Interviewer: What surface does this minibinder cover on its target, a bacterial ABM domain-containing protein?

The target sequence: MAIKVIVELKAEPGRRDELAKVLHELLDDLGPVLQQRGSLGSTVYEVVDDPDTLVEIADWESAAARDAVMSDPAAAEAMARVFELLAGPFRATVVQEA

The starting binder: SLATYIFMKGFVEPVVRRAREAVEESRRGSPTLTPEELKEKRERLARILYVLREQMLQLGIDDPDLYRRIAEAIEALEA

Folding the sequences together gives this model.
């Protein structure tokens, strides 16, 4: 069953544009591999009322596909640049159509 | 979830390893980094570990060994 993963990312003050650039670079670089592994794409949004926050909505063919990618050490390695720019923990919510 | 736990462990372990390597590099000298660059690298790694620890706490991860390894890495980076 297809899922969406809603990720809230709070950047260090003044660094939201840099965080967005890093996210876009990662999505571009990893896009083909992620698509092969069940990603249906991702979109990054700016939170209009919060200049420090981005929201990424990722579409996956299934929770199992996402779990397999998350369990690969390469996923954590790729995200290291993101953690350098975060002001604190990210929040991820996994949803599916009711 | 288990996948979230595996993901966070997959994040923390490489950063802990890089922290140990940066401490050793500071001790013996680096062929590629100046002392100032090594200091900046260690400060960045410590900040990342603080964020990861807070993430684990927020997620309710119950892995005392992993928390201990983070604490030891931070202590070594800041020594």
């Amino acid at each position: 069953m297809a899922i969406k993963v809603i990720v809230e990312l709070k950047a260090e003050p003044g660094r939201r544009d840099e965080l967005a650039k890093v996210l876009h670079e990662l999505l571009d670089d990893l896009g083909p591999v992620l698509q092969q592994r069940g990603s249906l794409g991702s979109t990054v949004y700016e939170v209009v009322d919060d200049p420090d926050t981005l929201v990424e909505i990722a579409d996956w063919e299934s929770a199992a596909a996402r779990d397999a990618v998350m369990s690969d050490p390469a996923a954590a390695e790729a995200m290291a640049r993101v953690f350098e720019l975060l002001a604190g923990p990210f929040r991820a919510t996994v949803v599916q159509e009711a | 979830s288990l996948a979230t736990y595996i993901f966070m462990k997959g994040f923390v372990e490489p950063v802990v390893r890089r922290a140990r390597e940066a401490v050793e590099e500071s001790r013996r000298g680096s062929p590629t980094l100046t002392p100032e660059e090594l200091k900046e690298k260690r400060e960045r790694l410590a900040r990342i570990l603080y964020v990861l620890r807070e993430q684990m706490l927020q997620l309710g991860i119950d892995d005392p060994d992993l928390y201990r390894r983070i604490a030891e890495a931070i202590e070594a980076l800041e020594a």

Designer: It covers a helical stretch and nearby loops. Nonpolar target residues such as M70, A76, M79, F83 and P89 lie alongside acidic E12, D67 and E84, and two binder helices rest against them. All structures and outcomes here are computed, so experiments might show something different.

Interviewer: Each round is compared with the baseline, the best design so far. What does Q55N do in the binder's second helix?

Designer: It is disfavored by the calculation. Q55 lies against target P89 and F90 and hydrogen-bonds to the F90 backbone. Asparagine, one carbon shorter, may not reach, though the variant cannot be placed reliably.

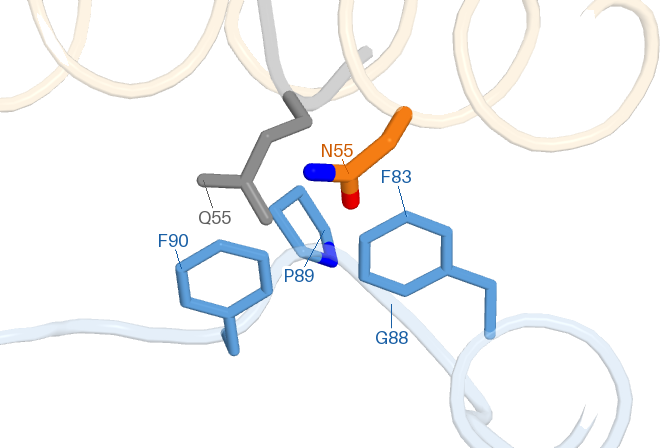
Q55N near target F83, P89 and F90, with the old side chain gray, the new one orange and target residues blue. Dashes in these pictures mark polar contacts in a single prediction; the text counts only contacts that most of the models share.

Interviewer: And F7L/Q55R?

Designer: The pair is predicted to destabilize the complex. F7, in the first helix, normally meets target M70, A75 and M79, so both helices have a contact residue altered. Without a dependable pose, neither change can be singled out.

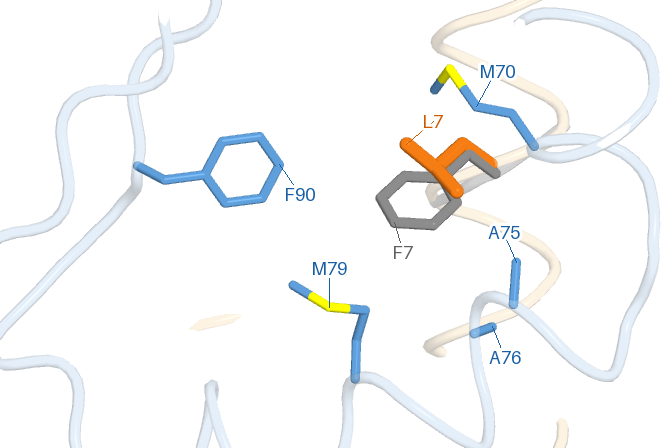
F7L, overlaid on the baseline pose, near target M70, A75 and M79.

Interviewer: What about Q58T?

Designer: The prediction is essentially unchanged, and Q58 stays. Threonine gives up glutamine's contact with target P89, suggesting that this contact contributes little.

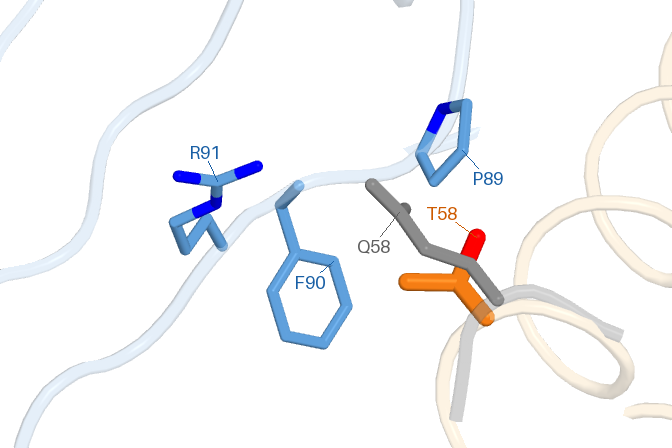
Q58T beside target P89, F90 and R91.

Interviewer: How does I48K fare?

Designer: The calculation disfavors it. I48 rests against target E84. Lysine could in principle pair with that acid, but no trustworthy arrangement emerges. Branched, nonpolar packing may matter more here than opposite charge.

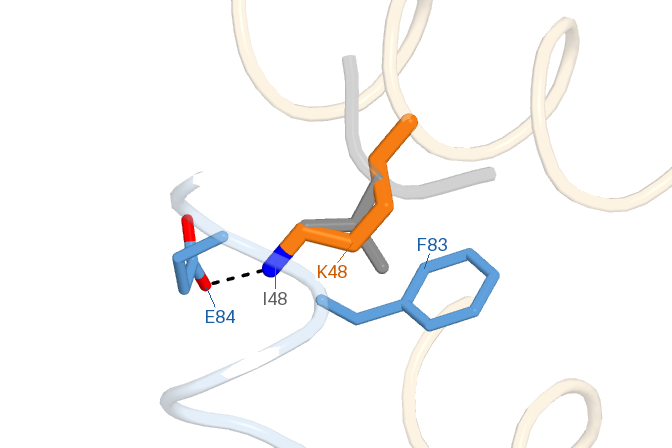
I48K beside target F83 and E84.

Interviewer: What happens with F11V/V15L in the first helix?

Designer: It is strongly favored by the calculation and becomes the baseline. F11 contacts target A76, M79 and F83, whereas V11 meets A76, A80 and F83. Binder I48 and Q55 now reach F83 too, while position 15 has no consistent contact either way. Perhaps the smaller valine lets the helices settle closer, but the two changes are not tested separately.

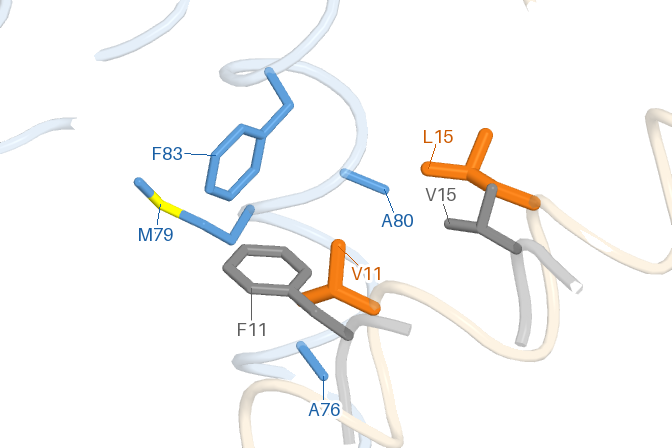
F11V/V15L with target A76, M79, A80 and F83.

Interviewer: From there, Q55V/Q58W?

Designer: That is predicted to destabilize the complex greatly. Valine's side chain cannot make Q55's hydrogen bond to target F90, and tryptophan adds bulk where Q58 meets target P89. Either could matter, and the binder's placement is uncertain.

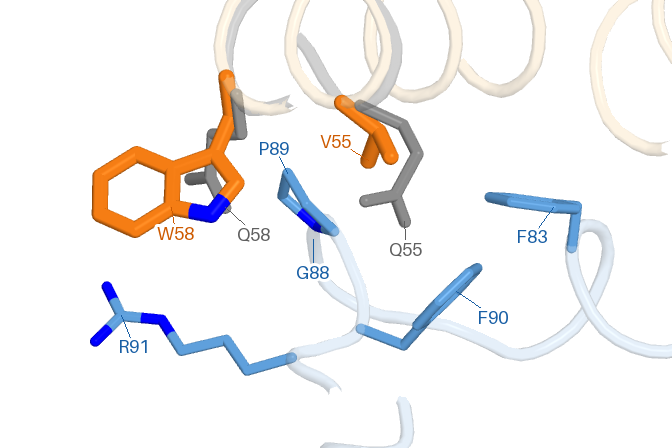
Q55V/Q58W, overlaid on the baseline pose, near target F83, P89 and F90.

Interviewer: And G10I?

Designer: It is disfavored by the calculation. Glycine only grazes target A76, while isoleucine contacts P73, A76 and E77. Binder F7 gains target F83 and F90, but V51 loses F83, and binder R47 approaches the like-charged target R15. The added bulk may shift the binder unhelpfully.

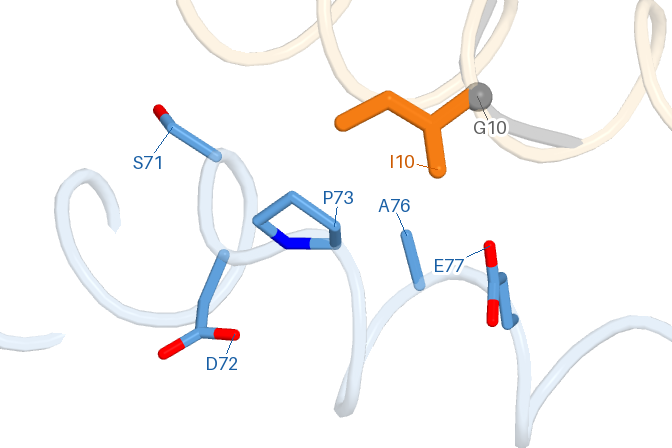
G10I beside target P73, A76 and E77.

Interviewer: What comes of A3T/Q55V?

Designer: The calculation strongly disfavors it. A3 normally touches target D67, and the variant's contacts cannot be read reliably. Both rounds containing Q55V fare very poorly, which points toward the missing glutamine without isolating it.

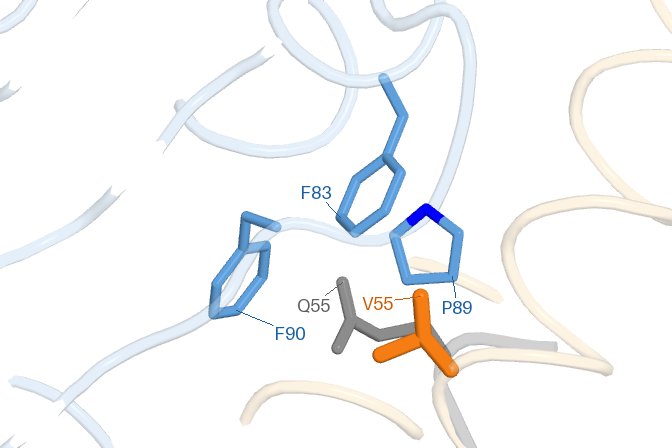
Q55V, overlaid on the baseline pose, near target F83, P89 and F90.

Interviewer: How about A3G/F7Y?

Designer: This pair is predicted to destabilize the complex. Tyrosine keeps F7's contacts with target M70, A75, A76 and M79, while binder S1 and the G3 backbone hydrogen-bond to target D67. Those contacts don't explain the decline, though glycine generally makes helices less stable.

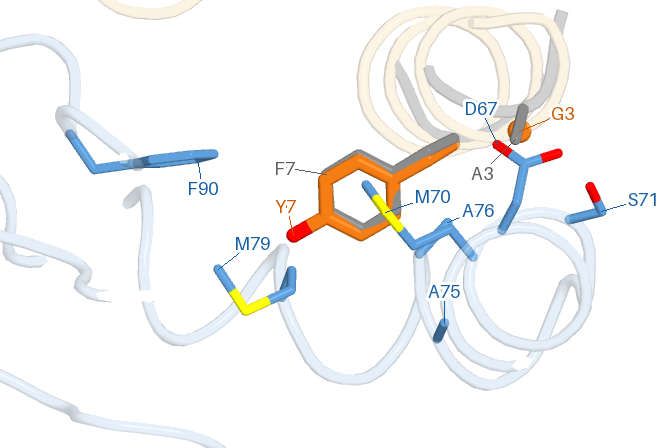
A3G/F7Y with target D67, M70, A75, A76 and M79.

Interviewer: And F7W/V51Y?

Designer: It is heavily disfavored by the calculation. Both side chains grow, one facing target M70 and M79, the other facing F83 and G88. Crowding is plausible, but there is no reliable structure to confirm it.

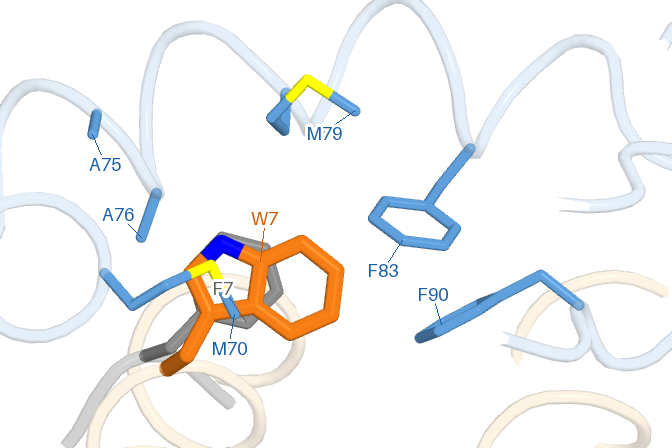
F7W among target M70, M79, F83 and F90.

Interviewer: What does E54F do?

Designer: It is predicted to destabilize the complex. Either side chain touches target P89, but packing shifts elsewhere. Binder F7 gains target F83 and binder M8 gains F90, while V51 and Q55 lose F83 and V11 loses A80. The ring may disturb how the second helix sits.

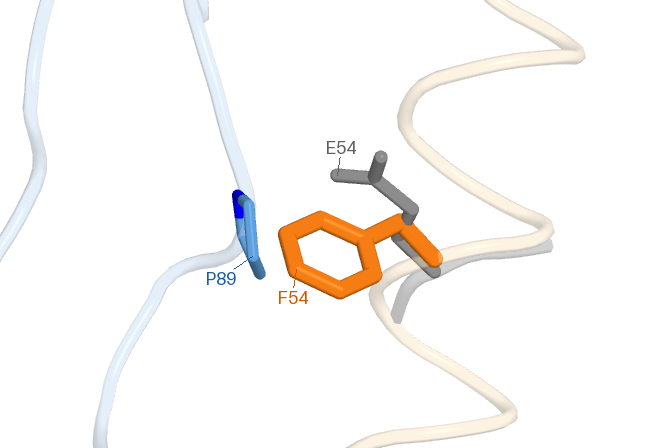
E54F beside target P89.

Interviewer: What about T4D/F7N?

Designer: The calculation rates it about level, so the baseline stands. Position 4 only brushes target M70 either way. N7 drops the ring's contacts with target A75, A76 and M79 but keeps M70 and hydrogen-bonds to its backbone, while binder V11 picks up M79. These gains may offset the lost ring.

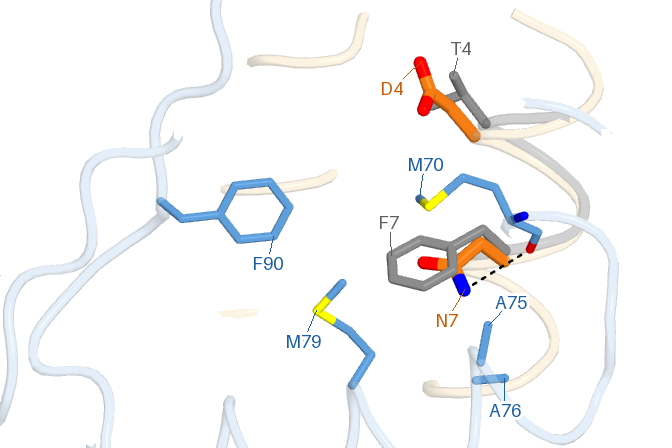
T4D/F7N with target M70, A75, A76 and M79.

Interviewer: And P14V?

Designer: It is predicted to stabilize the complex and is carried forward. Proline has no lasting contact, whereas valine lies against target E77 and A80. Binder L15 now reaches target A80 and F83, and V11 trades A80 for M79. Replacing proline also restores a backbone hydrogen-bond donor, so a more regular first helix may contribute.

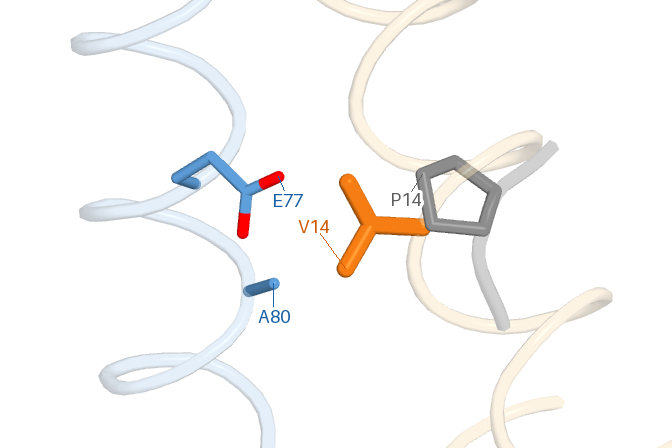
P14V beside target E77 and A80.

Interviewer: How does F7Q/Q55Y compare with that baseline?

Designer: The calculation disfavors it by a wide margin. Q7 keeps target M70 and M79 but exchanges A75 and A76 for F90. Y55 hydrogen-bonds to the backbone of target L86 instead of F90. Binder V14 gains target A76, but L15 loses F83 and E54 loses P89. The new contacts apparently cannot replace the old, though either change could be responsible.

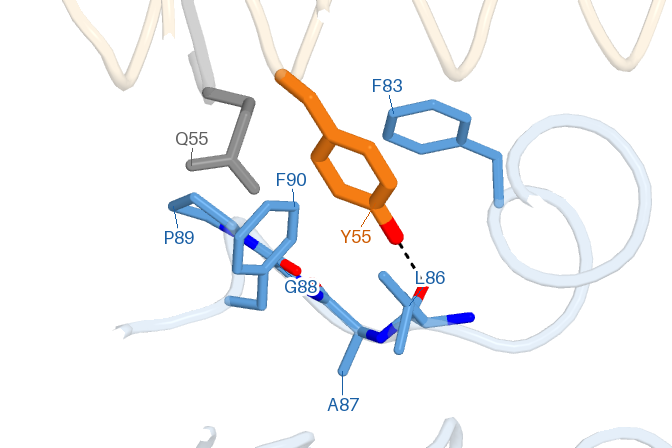
Q55Y among target F83, L86, G88, P89 and F90.

Interviewer: What of R18K/Y50R?

Designer: It makes no appreciable predicted difference and is not kept. Lysine preserves R18's salt bridge to target E84, and neither residue at position 50 steadily engages the target.

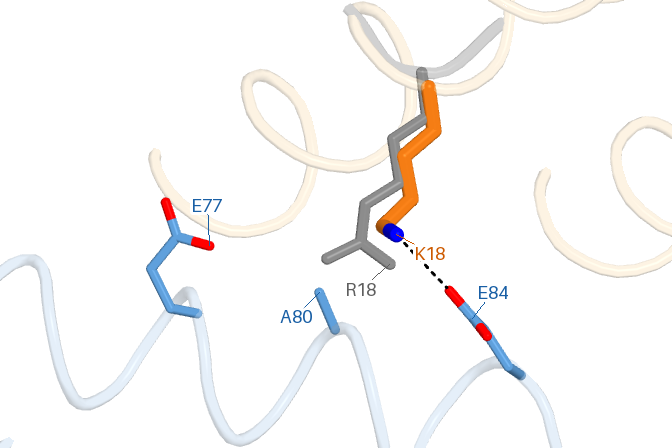
R18K near target E77, A80 and E84.

Interviewer: And V14M?

Designer: That change is disfavored by the calculation. Methionine keeps target E77 but touches A76 in place of A80. Binder L15 loses target F83, and binder R17 loses its salt bridge to E77. The longer side chain probably fits this spot less well.

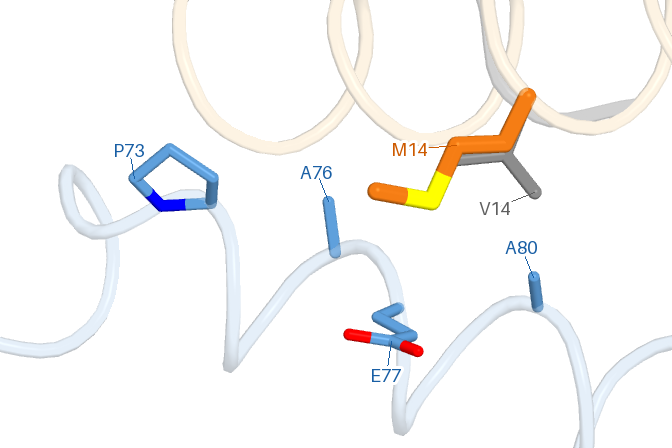
V14M near target P73, A76, E77 and A80.

Interviewer: Which design comes out best overall?

Designer: The one carrying F11V/P14V/V15L, which the calculation strongly favors over the start.

Its sequence: SLATYIFMKGVVEVLVRRAREAVEESRRGSPTLTPEELKEKRERLARILYVLREQMLQLGIDDPDLYRRIAEAIEALEA

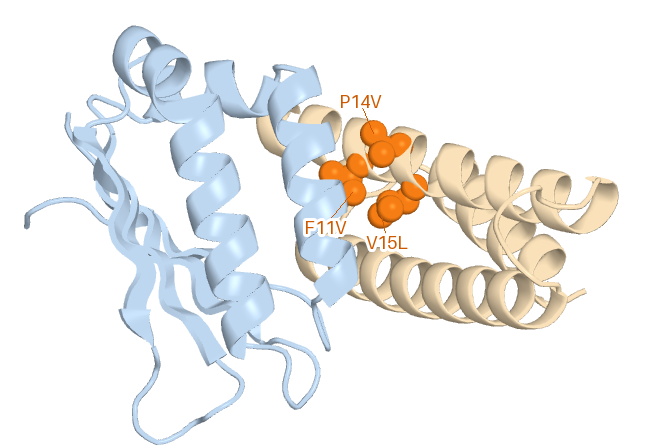
The whole final complex, with the target pale blue, the binder pale orange and the F11V/P14V/V15L side chains as orange spheres.

Interviewer: So what does this target want from a binder?

Designer: The predictions favor nonpolar side chains around target F83, supplied by binder M8, V11, L15, I48, V51 and L52. Facing target A76 and A80, they favor compact valine at 11, together with leucine at 15, and valine over proline or methionine at 14. At 55 they favor glutamine, which reaches the target's F90 backbone. Every variant replacing it falls behind, although only Q55N tests it alone.

Around that core, binder R17, R18 and R47 form modelled salt bridges with target E77, E84 and E12, respectively, and lysine appears acceptable at 18. Positions 50 and 58 show some latitude, and position 7 can hold phenylalanine or, alongside D4, asparagine.

The predictions argue against lysine at 48, isoleucine at 10, phenylalanine at 54, and larger aromatics at 7 and 51 together. Extra contacts alone do not seem to help when packing elsewhere on the target is lost.